# Fitting an antibody Fv to RsfS, change by change

A tryptophan on a beta strand marks this site on the ribosomal silencing factor RsfS from Erysipelotrichaceae. Hydrophobic side chains and several acidic residues make up much of the remaining surface.

Target: MSELLNLVRHTLEEKLAENIVTIDIRNVNAYTDYYVICTAKNPRHANSLVEFVEKEVTKNGFDVRLREGERESTWVLIDINEVVVHIFTEDARNTYRLEALWADQPQETL

Starting Fv: VH: QVQLVQSGAEVKKPGASVKVSCKASGYTFTVHPINWMRQAPGQGLEWMGWILRYLGIATYADKFQGRVTFTLDTSISTAYMELSRLRSDDTAVYYCARGSEGDNAGPASLAIWGQGTLVTVSS VL: DVVMTQSPLSLPVTLGQPASISCRSSQSLLSSEGNNLLHWYLQKPGQSPQLLIYLASNRLSGVPDRFSGSGSGTDFTLKISRVEAEDVGVYYCMQVFQLPFTFGQGTKLEIK

Backbone model:
Amino acid sequence: MSELLNLVRHTLEEKLAENIVTIDIRNVNAYTDYYVICTAKNPRHANSLVEFVEKEVTKNGFDVRLREGERESTWVLIDINEVVVHIFTEDARNTYRLEALWADQPQETL
Amino acid sequence: QVQLVQSGAEVKKPGASVKVSCKASGYTFTVHPINWMRQAPGQGLEWMGWILRYLGIATYADKFQGRVTFTLDTSISTAYMELSRLRSDDTAVYYCARGSEGDNAGPASLAIWGQGTLVTVSS
Amino acid sequence: DVVMTQSPLSLPVTLGQPASISCRSSQSLLSSEGNNLLHWYLQKPGQSPQLLIYLASNRLSGVPDRFSGSGSGTDFTLKISRVEAEDVGVYYCMQVFQLPFTFGQGTKLEIK
């Protein structure tokens, strides 16, 4: 497990993200290696999670390629090159069903 | 000022394809999914699908699966909808739409709409 | 697919009088978070649709307070306490509970 992937998953767990799923898309995607998908309690928590992830990965020498999400967004993300983190409220996660789109790829629940 | 501006009206023959553009201005392009709807003359609205974020992840209503393709060109803040193998019952106004920034209104809370693009399919 | 049924399909109203539009879904739209995943739109003549009410009961910023939404589960209502001339158009409900998202047939509001 890569250092970045481990750092991201531990940060999300420590900050109380729920239902953390890692999807290995290396076989089907040239843009990134992994999606990490999790649930936040509300949009404010989702925004807080992305801020904590950015802070921790930057502190450990990783570059953030981009970050998207409004302060009231039900889906925010942060792109850390080899890992893209998707943070949803429960309703948004159920609506978008992002992990179902790659159901044929390796997935791991934390 | 937040806007979605669509390409102009088109007249097509059955069996052809059409590509409608939807250009965003005045805000961050990829934050909200771009939804595509259509409305046949005198009829109601129909959701065709959406394309998600800069990653270009598209989901299509089953009715359109295999005939429609959504794409993004983030460098020019433009989304595209291409519908192939056109039939006369594809004659409609096609809309792109998205949620607004700072509005936590749930999925497909479409506060911002393009002006619509009339596609006429006739022999 | 979730079928959305609106009534009435045509609604002539006298200026200043209340109006009520019903929307019924073929299944519950109540999410696990307790939200009713339904929106209301108005399409004025010759215009694109505009969002009025999100999540069944929340007015979008800038929408007059004479508009209100209510209901839960399968039965939803949009009310206009006092109809004004600018309220003319076709009203749509839209479920956003599951894909594909679906609209009601529309209710055409006219001043009589």

All structures and outcomes here are computed, and none is confirmed by experiment. Numbering runs sequentially along each chain. Each mutant is built on and compared with the best design so far, called the reference.

## Heavy-chain P107->H / light-chain S31->K

This mutant is predicted to bind far less tightly than the reference. Heavy-chain P107 in CDR-H3 normally rests against target T95, and light-chain S31 in CDR-L1 hydrogen-bonds to target D91. Both replacements are larger and may not fit, but the mutant has no reliable pose to check. The reference stays.

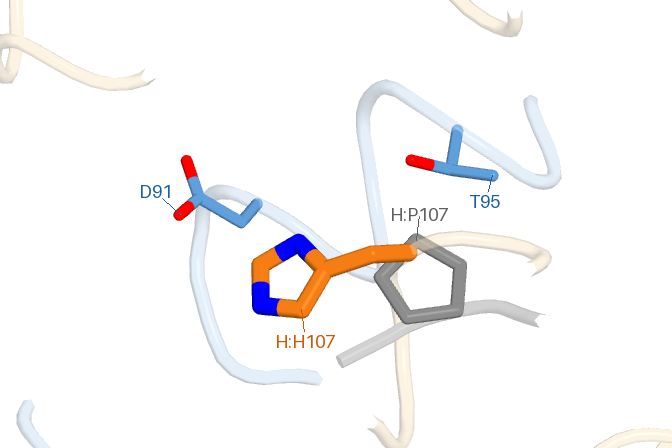
Heavy-chain P107->H, with the old side chain gray, the new one orange, and target D91 and T95 blue. Throughout, dashed lines are the polar contacts of just the one model drawn; a bond that most other predictions lack is treated as absent in the text.

## Heavy-chain E101->R / G102->E

After these CDR-H3 changes, predicted affinity is about the same. Replacing heavy-chain E101 removes a like charge beside target E70, but also its packing there, and neither new side chain finds a lasting partner. Heavy-chain I57 loses target W102 too. Gains and losses may cancel, and the pair is dropped.

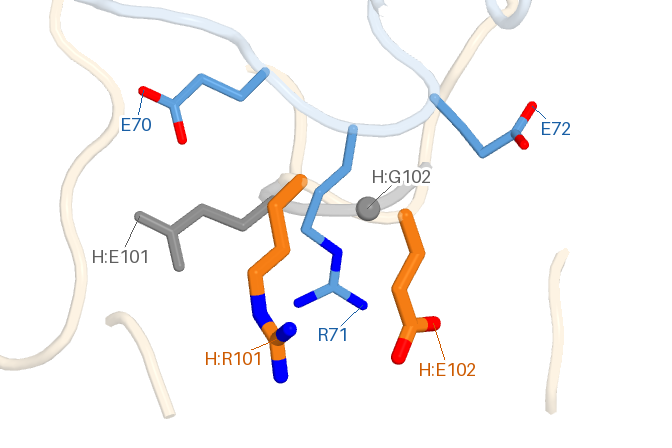
Heavy-chain E101->R / G102->E with target E70, R71 and E72.

## Heavy-chain I57->V / G102->R

Swap these in and the modelled Fv binds much like the reference. In CDR-H2, the smaller heavy-chain V57 keeps target W102 and trades target L98 for L101, so the contact remains hydrophobic. Heavy-chain R102 only grazes target E70, forming no salt bridge. Neither change is kept.

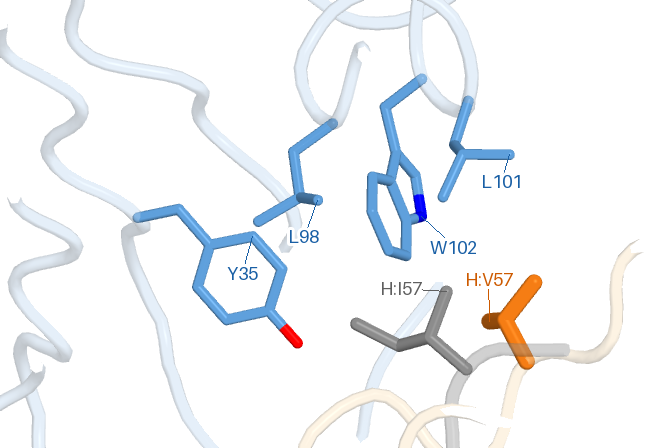
Heavy-chain I57->V with target Y35, L98, L101 and W102.

## Light-chain S32->Y / N35->Y

For this mutant, computed binding is far weaker. The small light-chain S32 and N35 hydrogen-bond to target E90 and D91 respectively, whereas neither tyrosine holds a contact. The pose shifts, and heavy-chain Y54 loses its hydrogen bond to target D79. The rings are probably too bulky together, and the reference stays.

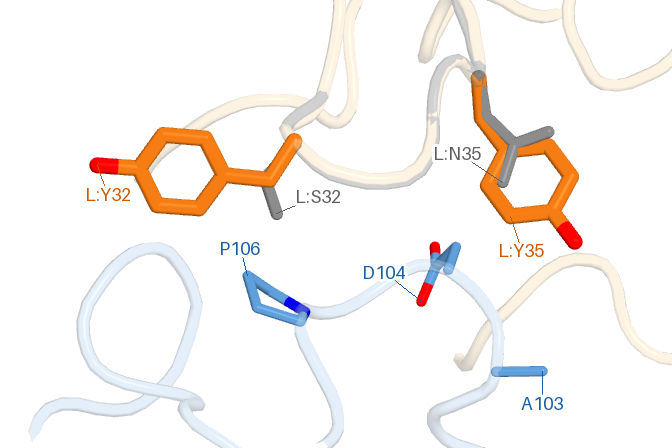
Light-chain S32->Y / N35->Y, with the old binder overlaid on the new pose, and target A103, D104 and P106.

## Heavy-chain L55->R / G102->N

With these changes present, the binder's hold is expected to loosen greatly. Heavy-chain L55 sits against target Y31 and Y35, while heavy-chain G102 hardly reaches the target. Putting a charge on that aromatic patch is a plausible cause, though no dependable pose emerges to support it. Both are discarded.

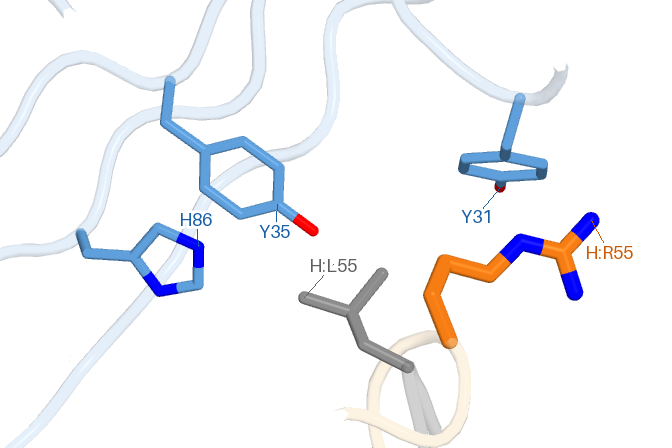
Heavy-chain L55->R with target Y31, Y35 and H86.

## Heavy-chain R53->K / light-chain E33->D

Modelled with the target, this mutant appears a far weaker binder. Heavy-chain R53 forms a salt bridge with target E68 that lysine does not reproduce. Light-chain D33 still lies against target E90 and D91 but loses the hydrogen bond to the E90 backbone. Charge is conserved, which suggests that reach and geometry matter. The reference stays.

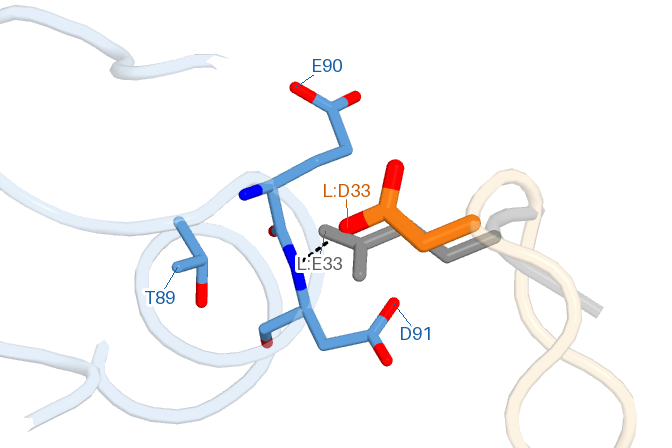
Light-chain E33->D with target T89, E90 and D91.

## Heavy-chain Y54->H / light-chain L99->Q

This mutant is predicted to bind more tightly and becomes the reference. Heavy-chain H54 keeps the hydrogen bond to target D79 and the packing against Y31 and L77, exchanging target L66 for V84. In CDR-L3, light-chain L99 only skims target T95, whereas glutamine's amide hydrogen-bonds to the backbone of T95 and Y96.

Heavy-chain P107 also gains target D91 and A92, and the heavy-chain A108 backbone bonds to target Y96, although heavy-chain E101 stops packing against target E70. Better seating on the target helix may explain the gain, but neither change is tested alone.

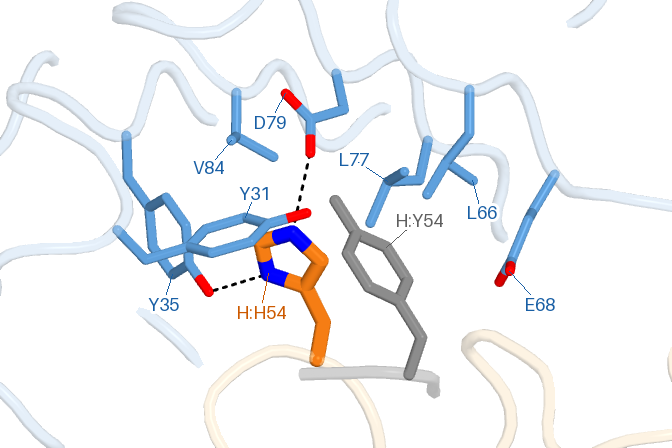
Heavy-chain Y54->H with target Y31, L66, L77, D79 and V84.

## Heavy-chain F29->Y / S109->A

After these changes, predicted affinity is higher, and both carry forward. In CDR-H1, heavy-chain F29 merely brushes target E68, while tyrosine lies against target E70. Heavy-chain position 109 has no persistent contact either way. The heavy-chain G102 backbone gains a hydrogen bond to target E70, and light-chain E33 loses its bond to the target D91 backbone. A closer fit around the target's E70 loop may outweigh that loss.

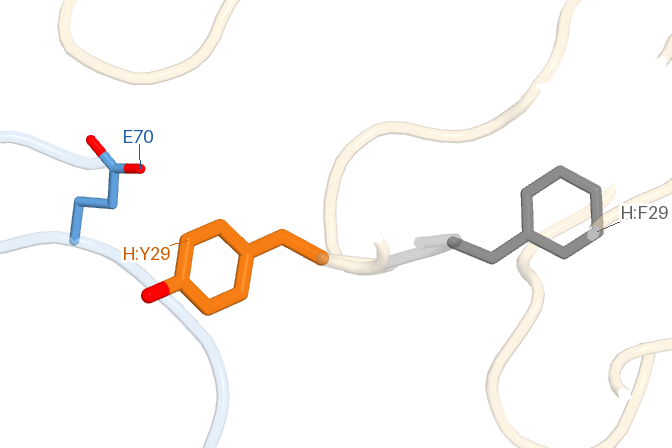
Heavy-chain F29->Y with target E70, the old binder overlaid on the new pose.

## Heavy-chain A58->E / light-chain S31->E

Swap in these glutamates and the Fv ends up a far weaker predicted binder. Light-chain position 31 loses its hydrogen bond to target D91, while heavy-chain position 58 remains marginal. The pose moves, taking heavy-chain V31 and H54 off target L77 and heavy-chain P33 off target W75. Repulsion from target D91 is plausible, but the mutant with lysine at light-chain 31 also fares badly, so size may matter too. Neither is kept.

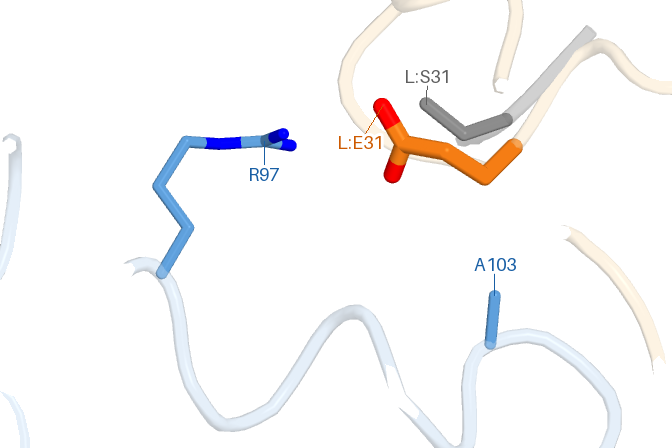
Light-chain S31->E with target R97 and A103, the old binder overlaid on the new pose.

## Heavy-chain T30->N / L52->N

For this pair, computed binding falls far below the reference. Heavy-chain T30 meets target E68 through packing and through side-chain and backbone hydrogen bonds, and asparagine retains only the backbone bond. Heavy-chain N52 still touches target W75, though an amide probably suits that ring less than leucine does. Heavy-chain H54 loses target V84, and heavy-chain G102 its bond to target E70. The reference stays.

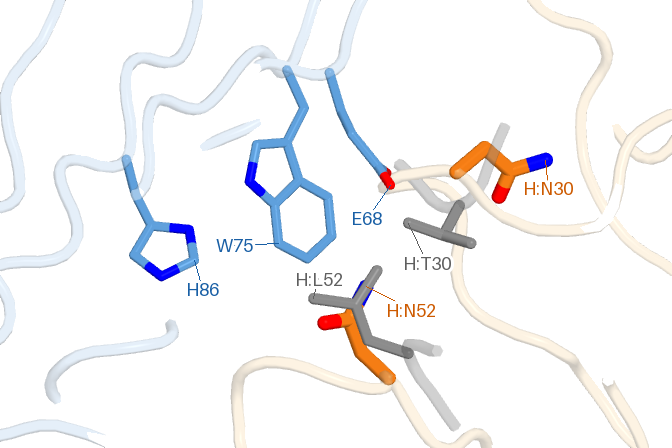
Heavy-chain T30->N / L52->N with target E68, W75 and H86.

## Light-chain E33->L / F101->G

With both present, the hold is expected to loosen. Light-chain L33 keeps the packing against target E90 and D91 and removes a like charge, but cannot hydrogen-bond to the E90 backbone as glutamate does. Glycine deletes the light-chain F101 ring that covers target T95. Either loss could be responsible, and the pair is dropped.

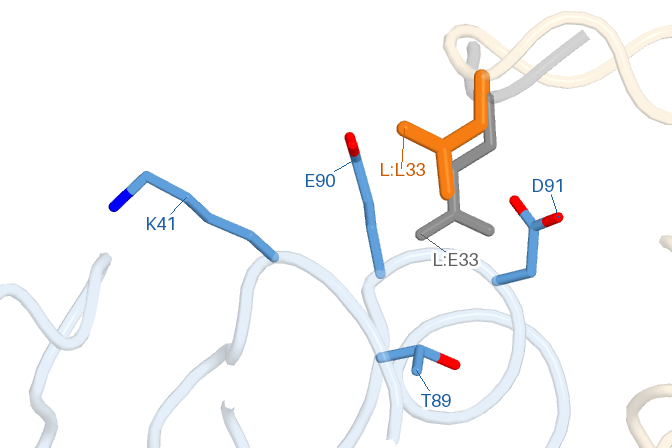
Light-chain E33->L with target K41, T89, E90 and D91.

## Heavy-chain T30->E / G102->V

In the modelled complex, this mutant seems a weaker binder. Heavy-chain E30 gives up threonine's hydrogen bonds and scarcely reaches target E68, while heavy-chain V102 loses the backbone bond to target E70. Both asparagine and glutamate at heavy-chain 30 lose contact, suggesting that the short hydroxyl side chain fits best. The reference stays.

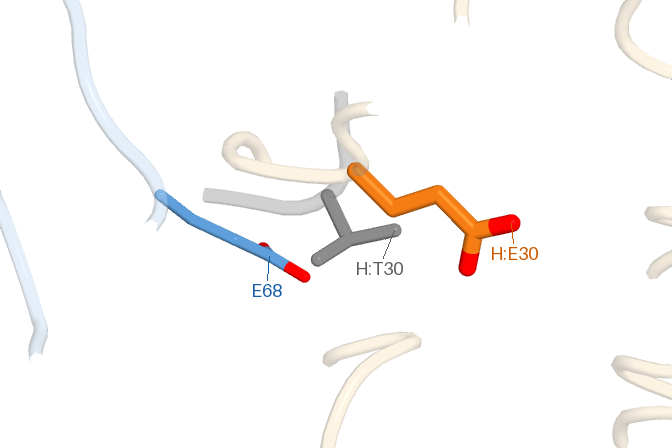
Heavy-chain T30->E with target E68.

## Heavy-chain H32->D / light-chain F97->W

This mutant is predicted to bind more tightly and becomes the reference. Direct contacts do not explain it: heavy-chain position 32 has no stable partner, and either ring at light-chain 97 only skims target N94 and T95. The effect may be indirect. Heavy-chain Y29 gains a backbone-to-backbone hydrogen bond with target G69 and heavy-chain T30 settles against target E70, though heavy-chain I57 leaves target L98.

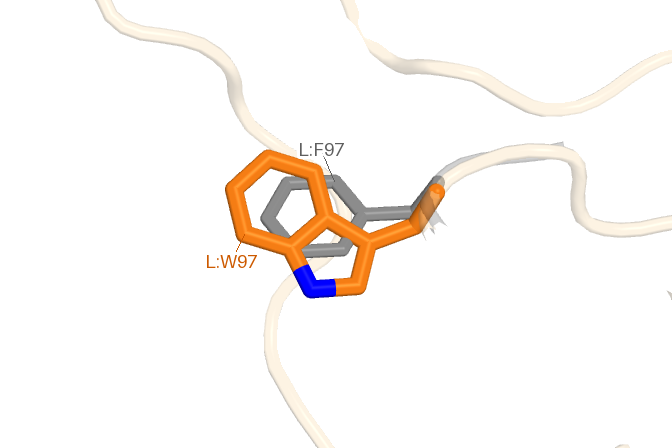
Light-chain F97->W, with no target residue near enough to draw.

## Heavy-chain V31->K / I57->W

After these changes, predicted affinity is lower. Heavy-chain K31 adds hydrogen bonds to target E68 and the W75 backbone but loses valine's contact with target V76. Heavy-chain W57 keeps its packing, reaches target N29 and hydrogen-bonds to target Y35. However, heavy-chain R53 loses its salt bridge to target E68, and heavy-chain Y29 its backbone bond to target G69. The larger residues may disturb more valuable contacts than they add, and neither is kept.

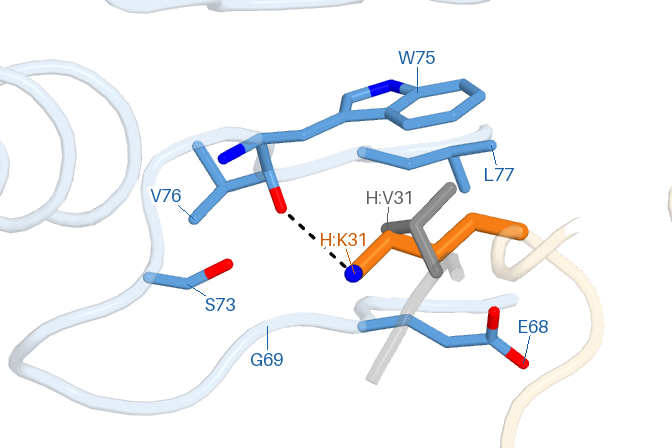
Heavy-chain V31->K with target E68, G69, W75, V76 and L77.

## Heavy-chain A108->L / light-chain E33->K

Swap these in and predicted binding ends up far weaker. Heavy-chain L108 keeps its backbone bond to target Y96 and adds packing against T95. Light-chain K33 gains a salt bridge to target E90 but loses the bond to its backbone and the packing against D91. Meanwhile, CDR-H1 loses its backbone-to-backbone bond with target G69 and some packing on E70 and V76. The local gains may come at the cost of overall fit. The reference stays.

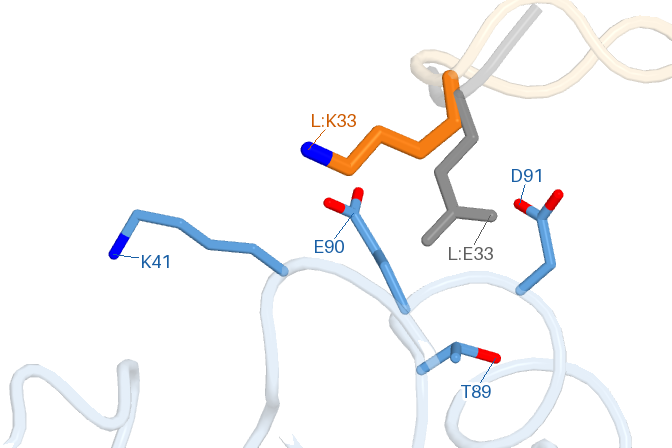
Light-chain E33->K with target K41, T89, E90 and D91.

## The resulting Fv and what the site asks for

The best design carries heavy-chain F29->Y / H32->D / Y54->H / S109->A and light-chain F97->W / L99->Q. It is predicted to bind far better than the start, with a confidently modelled interface.

Final Fv: VH: QVQLVQSGAEVKKPGASVKVSCKASGYTYTVDPINWMRQAPGQGLEWMGWILRHLGIATYADKFQGRVTFTLDTSISTAYMELSRLRSDDTAVYYCARGSEGDNAGPAALAIWGQGTLVTVSS VL: DVVMTQSPLSLPVTLGQPASISCRSSQSLLSSEGNNLLHWYLQKPGQSPQLLIYLASNRLSGVPDRFSGSGSGTDFTLKISRVEAEDVGVYYCMQVWQQPFTFGQGTKLEIK

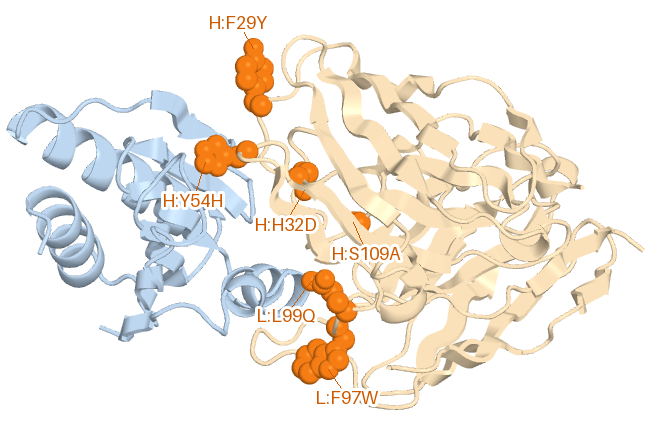
The whole final complex, with the target pale blue, the binder pale orange and changed side chains as orange spheres.

The changes come in pairs, so preferences at single positions are inferences. The predictions favor a hydrophobic center, with heavy-chain V31, P33 and L52 on target W75, heavy-chain W50 and P107 on target Y96, and heavy-chain L55 and I57 across target Y31, Y35 and W102.

Around it, they favor precisely placed polar groups: heavy-chain R53 for target E68, heavy-chain H54 for target D79, and heavy-chain Y29, T30 and G102 along target G69 and E70. Target E90 and D91 suit the small, polar light-chain S31, S32 and N35, plus light-chain E33 despite its charge. Target T95 suits the amide of light-chain Q99 and the ring of light-chain F101.

The predictions argue against enlarging the small CDR-L1 residues, making heavy-chain 52 or 55 polar, and adding positive charge merely because the target is acidic.